A binder at this site faced a mixed surface, with hydrocarbon side chains lying among polar and charged ones. Covering hydrocarbon is generally favorable, whereas taking a polar group out of water costs energy unless it gains a partner. The target was the helical protein bacteriohemerythrin from Candidatus Caldatribacterium.

Target sequence: MLEWSDRFATGIAEIDDQHKELFRQVNRLLEACSQGTGKTLLPEIFDFLGKYAVEHFATEERYMERYGYSGLAEHRKVHQEFVQTFLQFRQQAEAQGPGVHLVVQVNKVLVDWLKNHILKMDQEMGKFLQQALKG

The starting design, an 84-residue minibinder: NEKKLRELYKLLRIVATVYREAKEDGDEDYKEILEEAFSLVDEEYIDLLKKLGKKVIKKFNKYSDPTLDSLDDAIFEALEEEAQ

A model of the two together, with the target as the first chain:
Amino acid sequence: MLEWSDRFATGIAEIDDQHKELFRQVNRLLEACSQGTGKTLLPEIFDFLGKYAVEHFATEERYMERYGYSGLAEHRKVHQEFVQTFLQFRQQAEAQGPGVHLVVQVNKVLVDWLKNHILKMDQEMGKFLQQALKG
Amino acid sequence: NEKKLRELYKLLRIVATVYREAKEDGDEDYKEILEEAFSLVDEEYIDLLKKLGKKVIKKFNKYSDPTLDSLDDAIFEALEEEAQ
């Protein structure tokens, strides 16, 4: 399971709360896989990602824009690529129905992306924002 | 310890359930699906999970009409053998 720890914290409460919600949804899908209900939950996960992840990315980008973080353009690119990936998965599910292979792929992409993005890009953003908010 | 055993049990259940659903769907790429499922877990357990997962699947394939109860029995037996 994907367990939250302080190493994921950016130090920006709004962003960290949103990251915790993303972790919760990934764990819901992993638990559903354990119970044999992953295919049933997958449409709900797509609905969550289509709304909540986009709102979360907008939150991060507003902080970066307001305080002039130099990594904004790179963050936008990575965020757009993630959205494209999940639009393709949603399209596949609509065309062919959700199969177990798609459930596993969605889980893997979510886990890998969240870990890599949060631990690398969002940590650097968080260090900058913490300093900017003090000043 | 007991926390690690509970986590390993949950991971084995995910692997075995994914295998069952792939087989029911007629998905010929279930080996690739299983490899991706193993990568969802912590690296600390990955070698042990692969070993036990193979045991669980072999036991599961002996059932003509496998249920969640028979899956849990196969997992419990594999874990008992490893704990010895």

All structures and effects described here came from prediction, and none was confirmed by experiment. Each design was compared with the parent sequence, the best found up to that point. Replacements always refer to the binder, and target residues are identified as such.

## Design 1: R13H/E21I

R13 and E21 lay in helix 1 and had no assignable contacts, because the starting design could not be placed reliably on the target. According to the structural model, R13H/E21I decreased binding. The variant's placement was also uncertain, leaving no structural explanation, and the parent stayed.

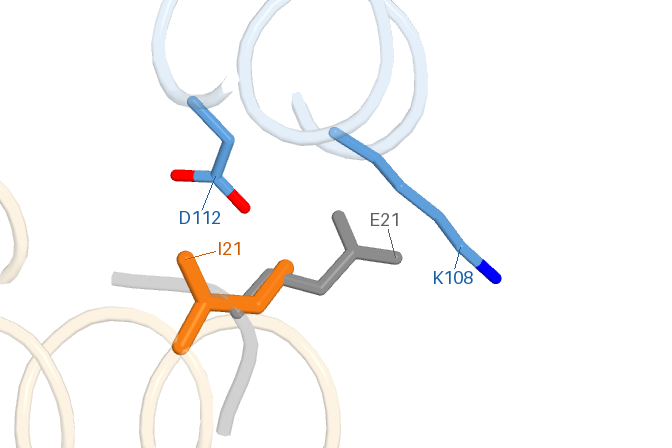
E21I near target K108 and D112, with the old binder laid onto the new pose; close-ups show old side chains gray, new ones orange and target residues blue. Throughout, dashed lines are the polar contacts of just the one model drawn; the discussion ignores those that don't recur across predictions.

## Design 2: E21T/A22W

E21 and its neighbor A22, still without known partners, became threonine and bulky tryptophan. The variant showed poorer predicted binding and was dropped. With no dependable pose, the cause remained unknown.

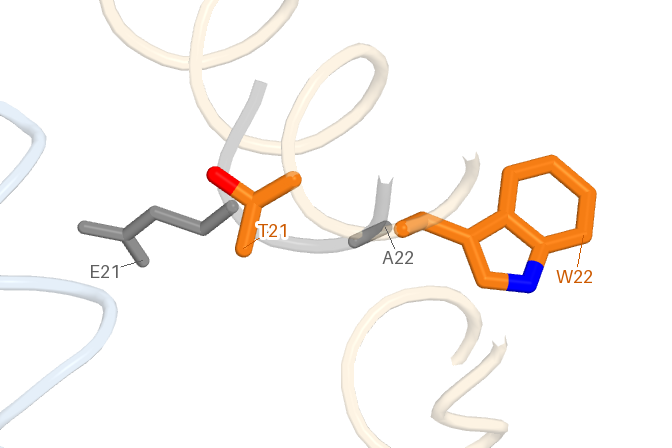
E21T/A22W, with the old binder laid onto the new pose and no target residue close enough to draw.

## Design 3: L49V/P66K

L49 in helix 3 and P66 in a loop likewise had no established contacts. The way I saw it, L49V/P66K was a predicted gain for binding, and it became the parent sequence. The binder now adopted a credible pose, yet neither new residue consistently touched the target. Any benefit may have been indirect, perhaps through core packing or a backbone freed from proline.

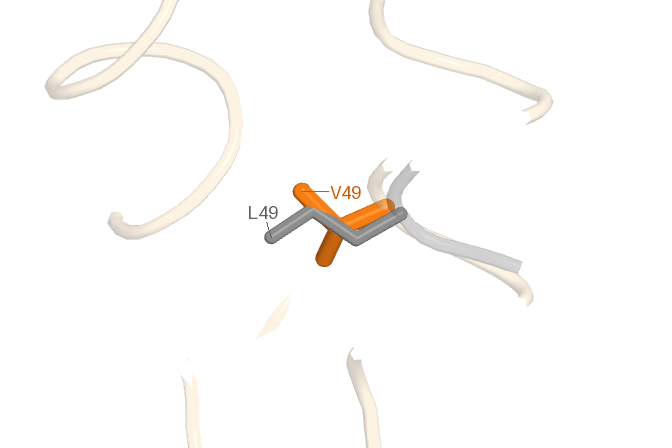
L49V, with no target residue close enough to draw.

## Design 4: E36R/D42G

E36 in helix 2 grazed target H101, V104 and Q105, while loop residue D42 formed a salt bridge with target K115. In the model, E36R/D42G decreased binding sharply, and it was discarded. The pose became unreliable. Removing two carboxylates and adding arginine plausibly suited this lysine-bearing surface badly, although glycine could also have loosened the loop.

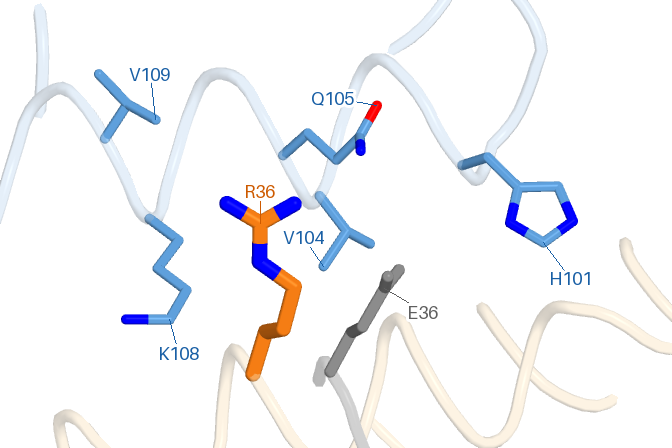
E36R, laid onto the earlier pose, with target H101, V104, Q105, K108 and V109.

## Design 5: E7L/I33K

E7 in helix 1 hydrogen-bonded to the backbone of target M1, and I33 in helix 2 rested against target V100 and H101. The variant showed much poorer predicted binding and was set aside. No trustworthy pose remained. Leucine could not make that side-chain hydrogen bond, and lysine put charge where hydrocarbon had been, so either might have been responsible.

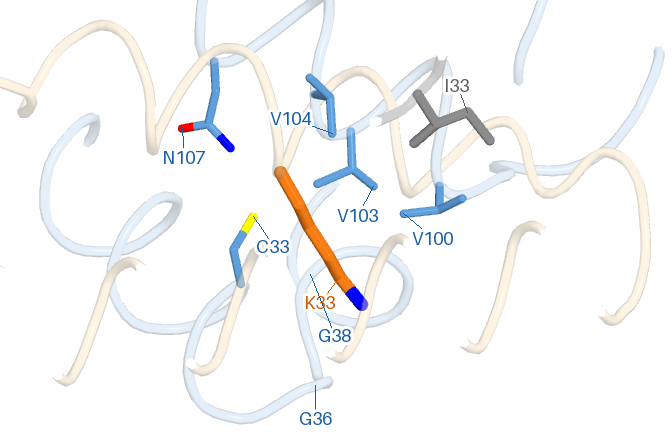
I33K, laid onto the earlier pose, with target C33, G36, G38, V100, V103, V104 and N107.

## Design 6: L5I/L11K/A16I/E24A

None of these four helix 1 residues had a persistent target contact. As I read the prediction, L5I/L11K/A16I/E24A was a gain for binding, and all four were carried forward. Only K11 reached the target, brushing M1. Meanwhile, binder E7 lost its bond to target M1, I33 left target V100, and S39 no longer packed against target K108. The contacts did not explain the improvement.

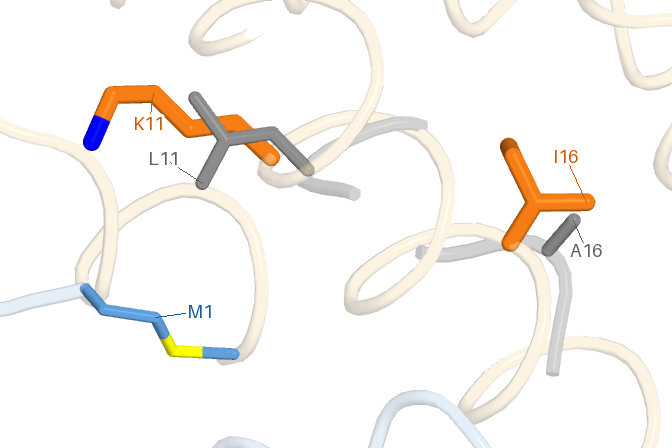
L11K/A16I with target M1.

## Design 7: E21L/A22L

In the new parent, E21 lay against target G36 and V100, and A22 just reached the same valine. According to the structural model, E21L/A22L greatly decreased binding, so it was not kept. The binder lost its defined placement. Leucine might seem a natural partner for valine, but two branched side chains may have crowded this part of the interface.

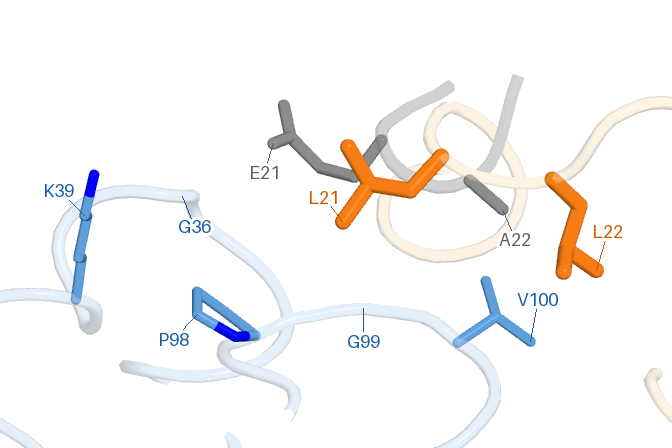
E21L/A22L with target G36, K39, P98, G99 and V100.

## Design 8: E7L/E21M

E7 now had no lasting target contact, while E21 still met target G36 and V100. The variant showed far poorer predicted binding, and the parent stayed. L7 found no partner, and M21 retained only target G36. Binder S39 regained target K108, but R13 lost a hydrogen bond to the backbone of target S34 and V18 lost target V100. This suggested that helix 1 had shifted, perhaps through loss of a negative charge near target K39.

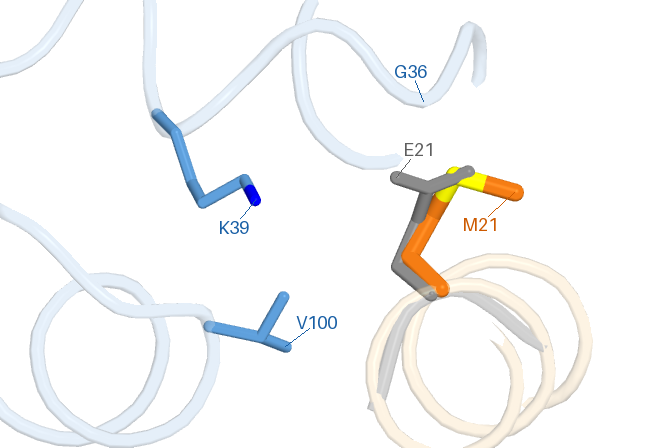
E21M with target G36, K39 and V100.

## Design 9: R13L/L68N

R13 packed against target S34 and hydrogen-bonded to its backbone, while L68 in helix 4 lightly touched target Q35. To my eye, R13L/L68N was a predicted loss for binding, and it was dropped. L13 preserved the packing without the hydrogen bond, and N68 had no regular contact. Either loss could have outweighed the renewed packing of binder S39 against target K108.

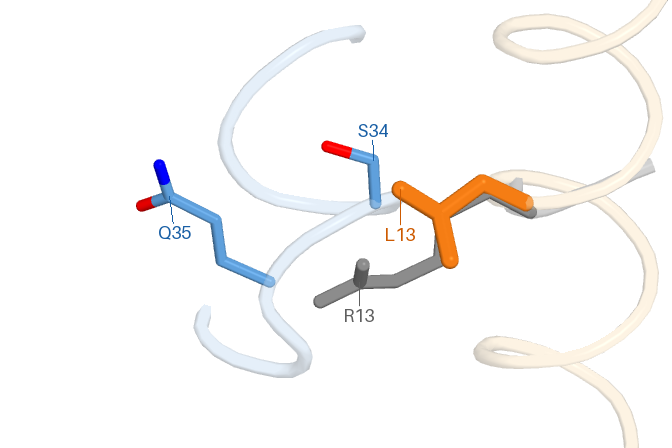
R13L with target S34 and Q35.

## Design 10: L40F/K54D

L40 in helix 2 nestled against target N107 and K108, whereas K54 in helix 3 had no consistent partner on the target. The model predicted that L40F/K54D decreased binding steeply, and it was discarded. No reliable pose survived. A rigid ring may have fitted badly in leucine's place, though aspartate, a poor helix former, could also have unsettled the binder.

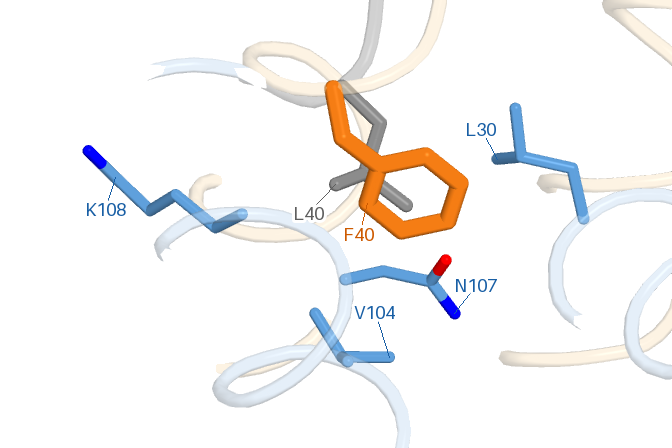
L40F with target L30, V104, N107 and K108.

## Design 11: R13E/I33V

R13 held target S34 through packing and a backbone hydrogen bond, and I33 leaned on target H101. The variant showed much poorer predicted binding and was not retained. Both new residues lacked steady contacts, and binder V18 lost target V100. Instead, binder D25 bonded to the backbone of that valine, while E32 and E36 packed against target H101. The shorter side chains probably let the binder slide into a less favorable arrangement.

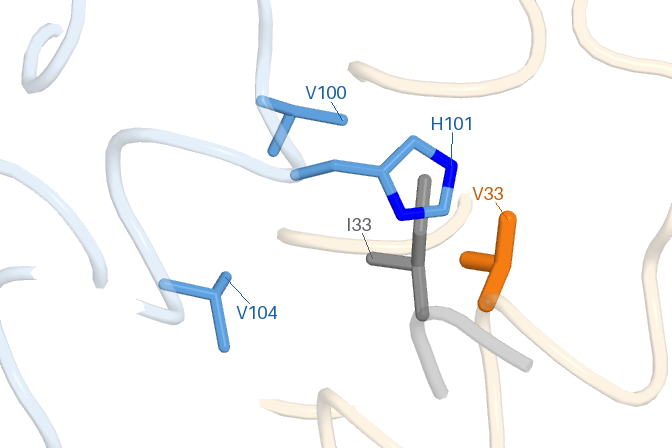
I33V with target V100, H101 and V104.

## Design 12: R13F/L40M

Here R13, the partner of target S34, changed together with L40, which lay against target N107 and K108. I read R13F/L40M as a large predicted loss for binding, and the parent stayed. The pose was no longer dependable. Phenylalanine lacked arginine's hydrogen-bond donors and methionine lacked leucine's branched shape, so both helices may have lost their fit.

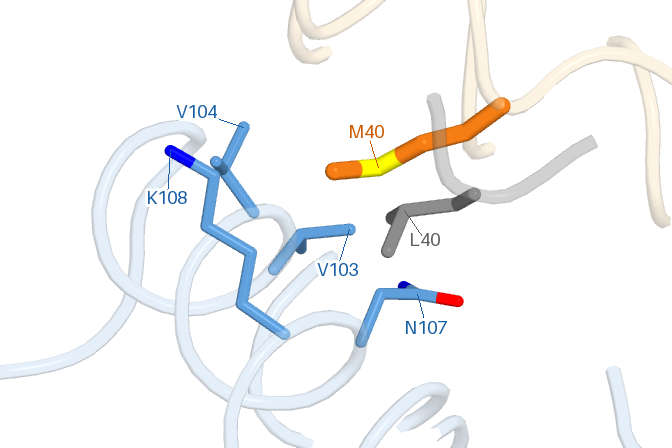
L40M with target V103, V104, N107 and K108.

## Design 13: E21K/L68I

E21 contacted target G36 and V100, and L68 skimmed target Q35. According to the structural model, E21K/L68I decreased binding severely, and it was set aside. The variant could not be placed with confidence. Repulsion between the new lysine and target K39 was a plausible cause, although L68I was not tested separately.

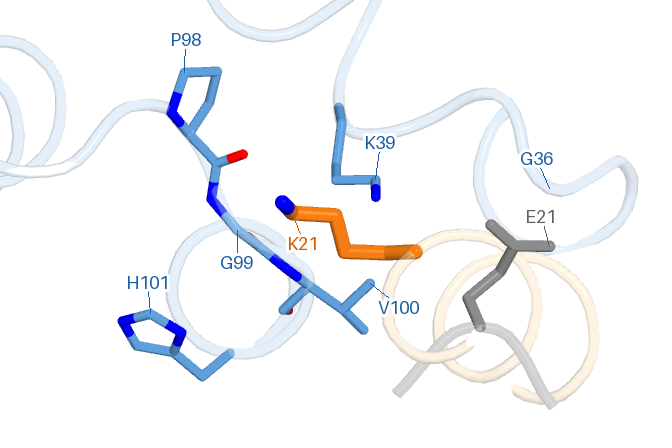
E21K, laid onto the earlier pose, with target G36, K39, P98, G99, V100 and H101.

## Design 14: K11E/D29N

K11 made glancing contact with target M1, and loop residue D29 had no steady partner there or elsewhere on the target. The variant showed better predicted binding and became the parent sequence. E11 hydrogen-bonded to the backbone of target M1, while N29 stayed out of contact. Binder E36 gained packing and a hydrogen bond with target H101, and S39 packed against target K108. These additions on both helices probably helped.

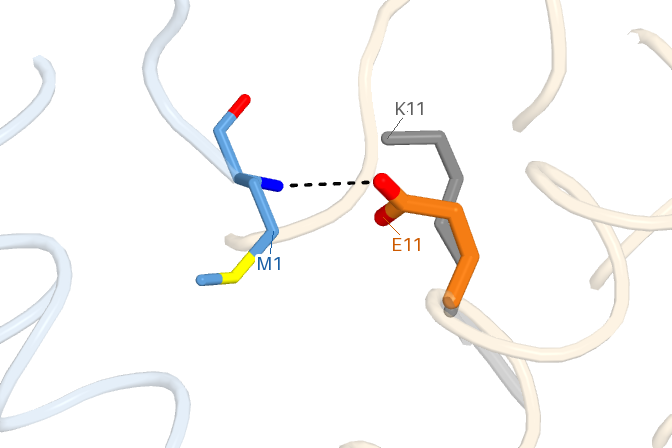
K11E with target M1.

## Design 15: V18I/E21D

In helix 1, V18 sat against target C33, V100 and V104, and E21 against target G36 and V100. The way I saw it, V18I/E21D was a predicted gain for binding, and both were carried forward. I18 kept target C33 and V104 but lost V100, while D21 only brushed its former partners. Binder L68 settled against target Q35 as S39 lost its packing against target K108. Aspartate may have helped by keeping the negative charge with less bulk, but its effect was not isolated.

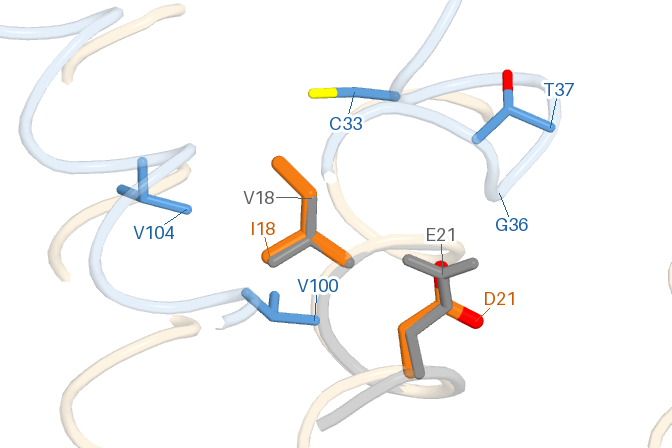
V18I/E21D with target C33, G36, T37, V100 and V104.

## Design 16: E11K/V15A/I18V/S39K

E11 bonded to the backbone of target M1, V15 had no stable contact, I18 packed against target C33 and V104, and S39 in helix 2 grazed target K108. In the model, E11K/V15A/I18V/S39K increased binding, giving a new parent sequence.

K11 packed against target M1, V18 recovered target V100, A15 remained out of contact, and binder K39 only grazed target K108. Binder L40 gained target V111, while E43 formed a salt bridge with target K108, though close to the like charge of target D112. Broader hydrophobic contact and the ion pair offered a likely explanation.

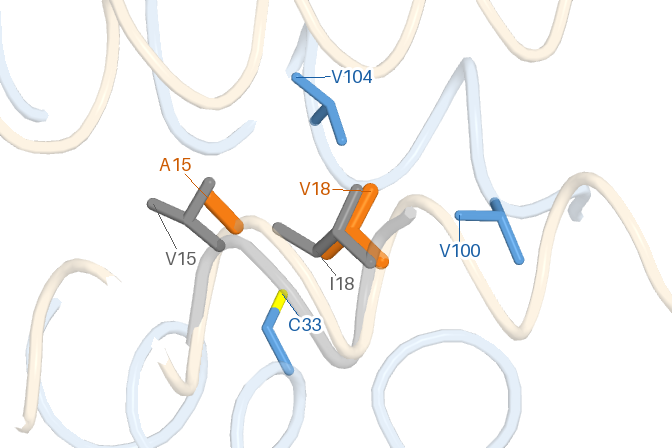
I18V/V15A with target C33, V100 and V104.

## Design 17: I14L/E43M

I14 in helix 1 packed against target M1, L30 and S34, and loop residue E43 paired with target K108 near D112. The variant showed poorer predicted binding and was dropped. L14 exchanged target S34 for C33, and M43 had no steady contact. Packing also disappeared between binder R13 and target S34, E36 and target H101, and L40 and target V111. Relief from charge repulsion apparently did not repay the lost salt bridge and packing.

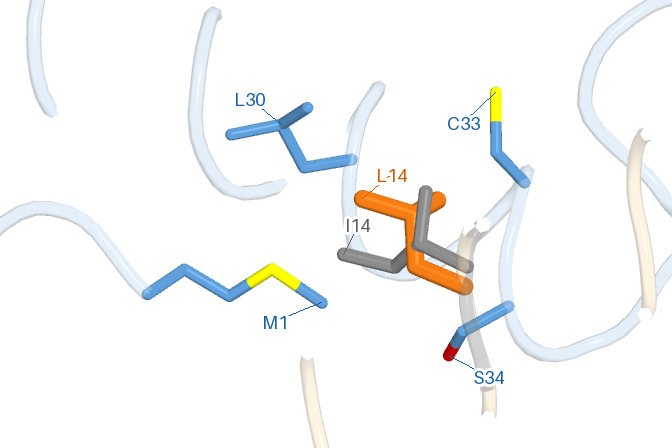
I14L with target M1, L30, C33 and S34.

## What the predictions favored

Design 16 was the best overall, with a confidently modelled interface and far better predicted binding than the start.

Final sequence: NEKKIRELYKKLRIAITVYRDAKADGDENYKEILEEAFKLVDEEYIDLVKKLGKKVIKKFNKYSDKTLDSLDDAIFEALEEEAQ

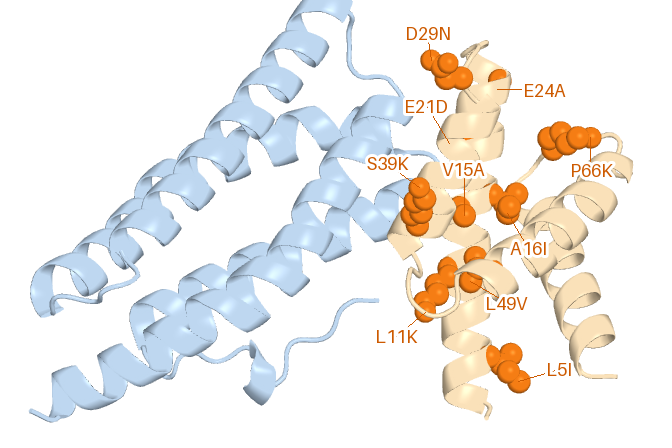
The final complex, with the target pale blue, the binder pale orange and side chains that differ from the start as orange spheres.

The predictions favored aliphatic side chains at the center of the interface. Binder I14 covered target M1, L30 and S34; V18 covered target C33, V100 and V104; and L40 covered target L30, N107, K108 and V111. Around these, binder A22 met target V100, I33 met target H101, L68 met target Q35, and K11 and V41 met target M1.

Polar partners completed the preferred arrangement. Binder R13 and T17 hydrogen-bonded to the backbone of target S34, and E36 to target H101. The carboxylates of binder D25 and E43 paired with target K39 and K108, respectively. Position 11 accommodated either lysine or glutamate.

Because replacements always came in groups, the cautions remained inferences. The predictions favored an acid at binder position 21 and disfavored designs that replaced R13, I33 or L40, enlarged A22, or removed the negative charge from position 36 or 43.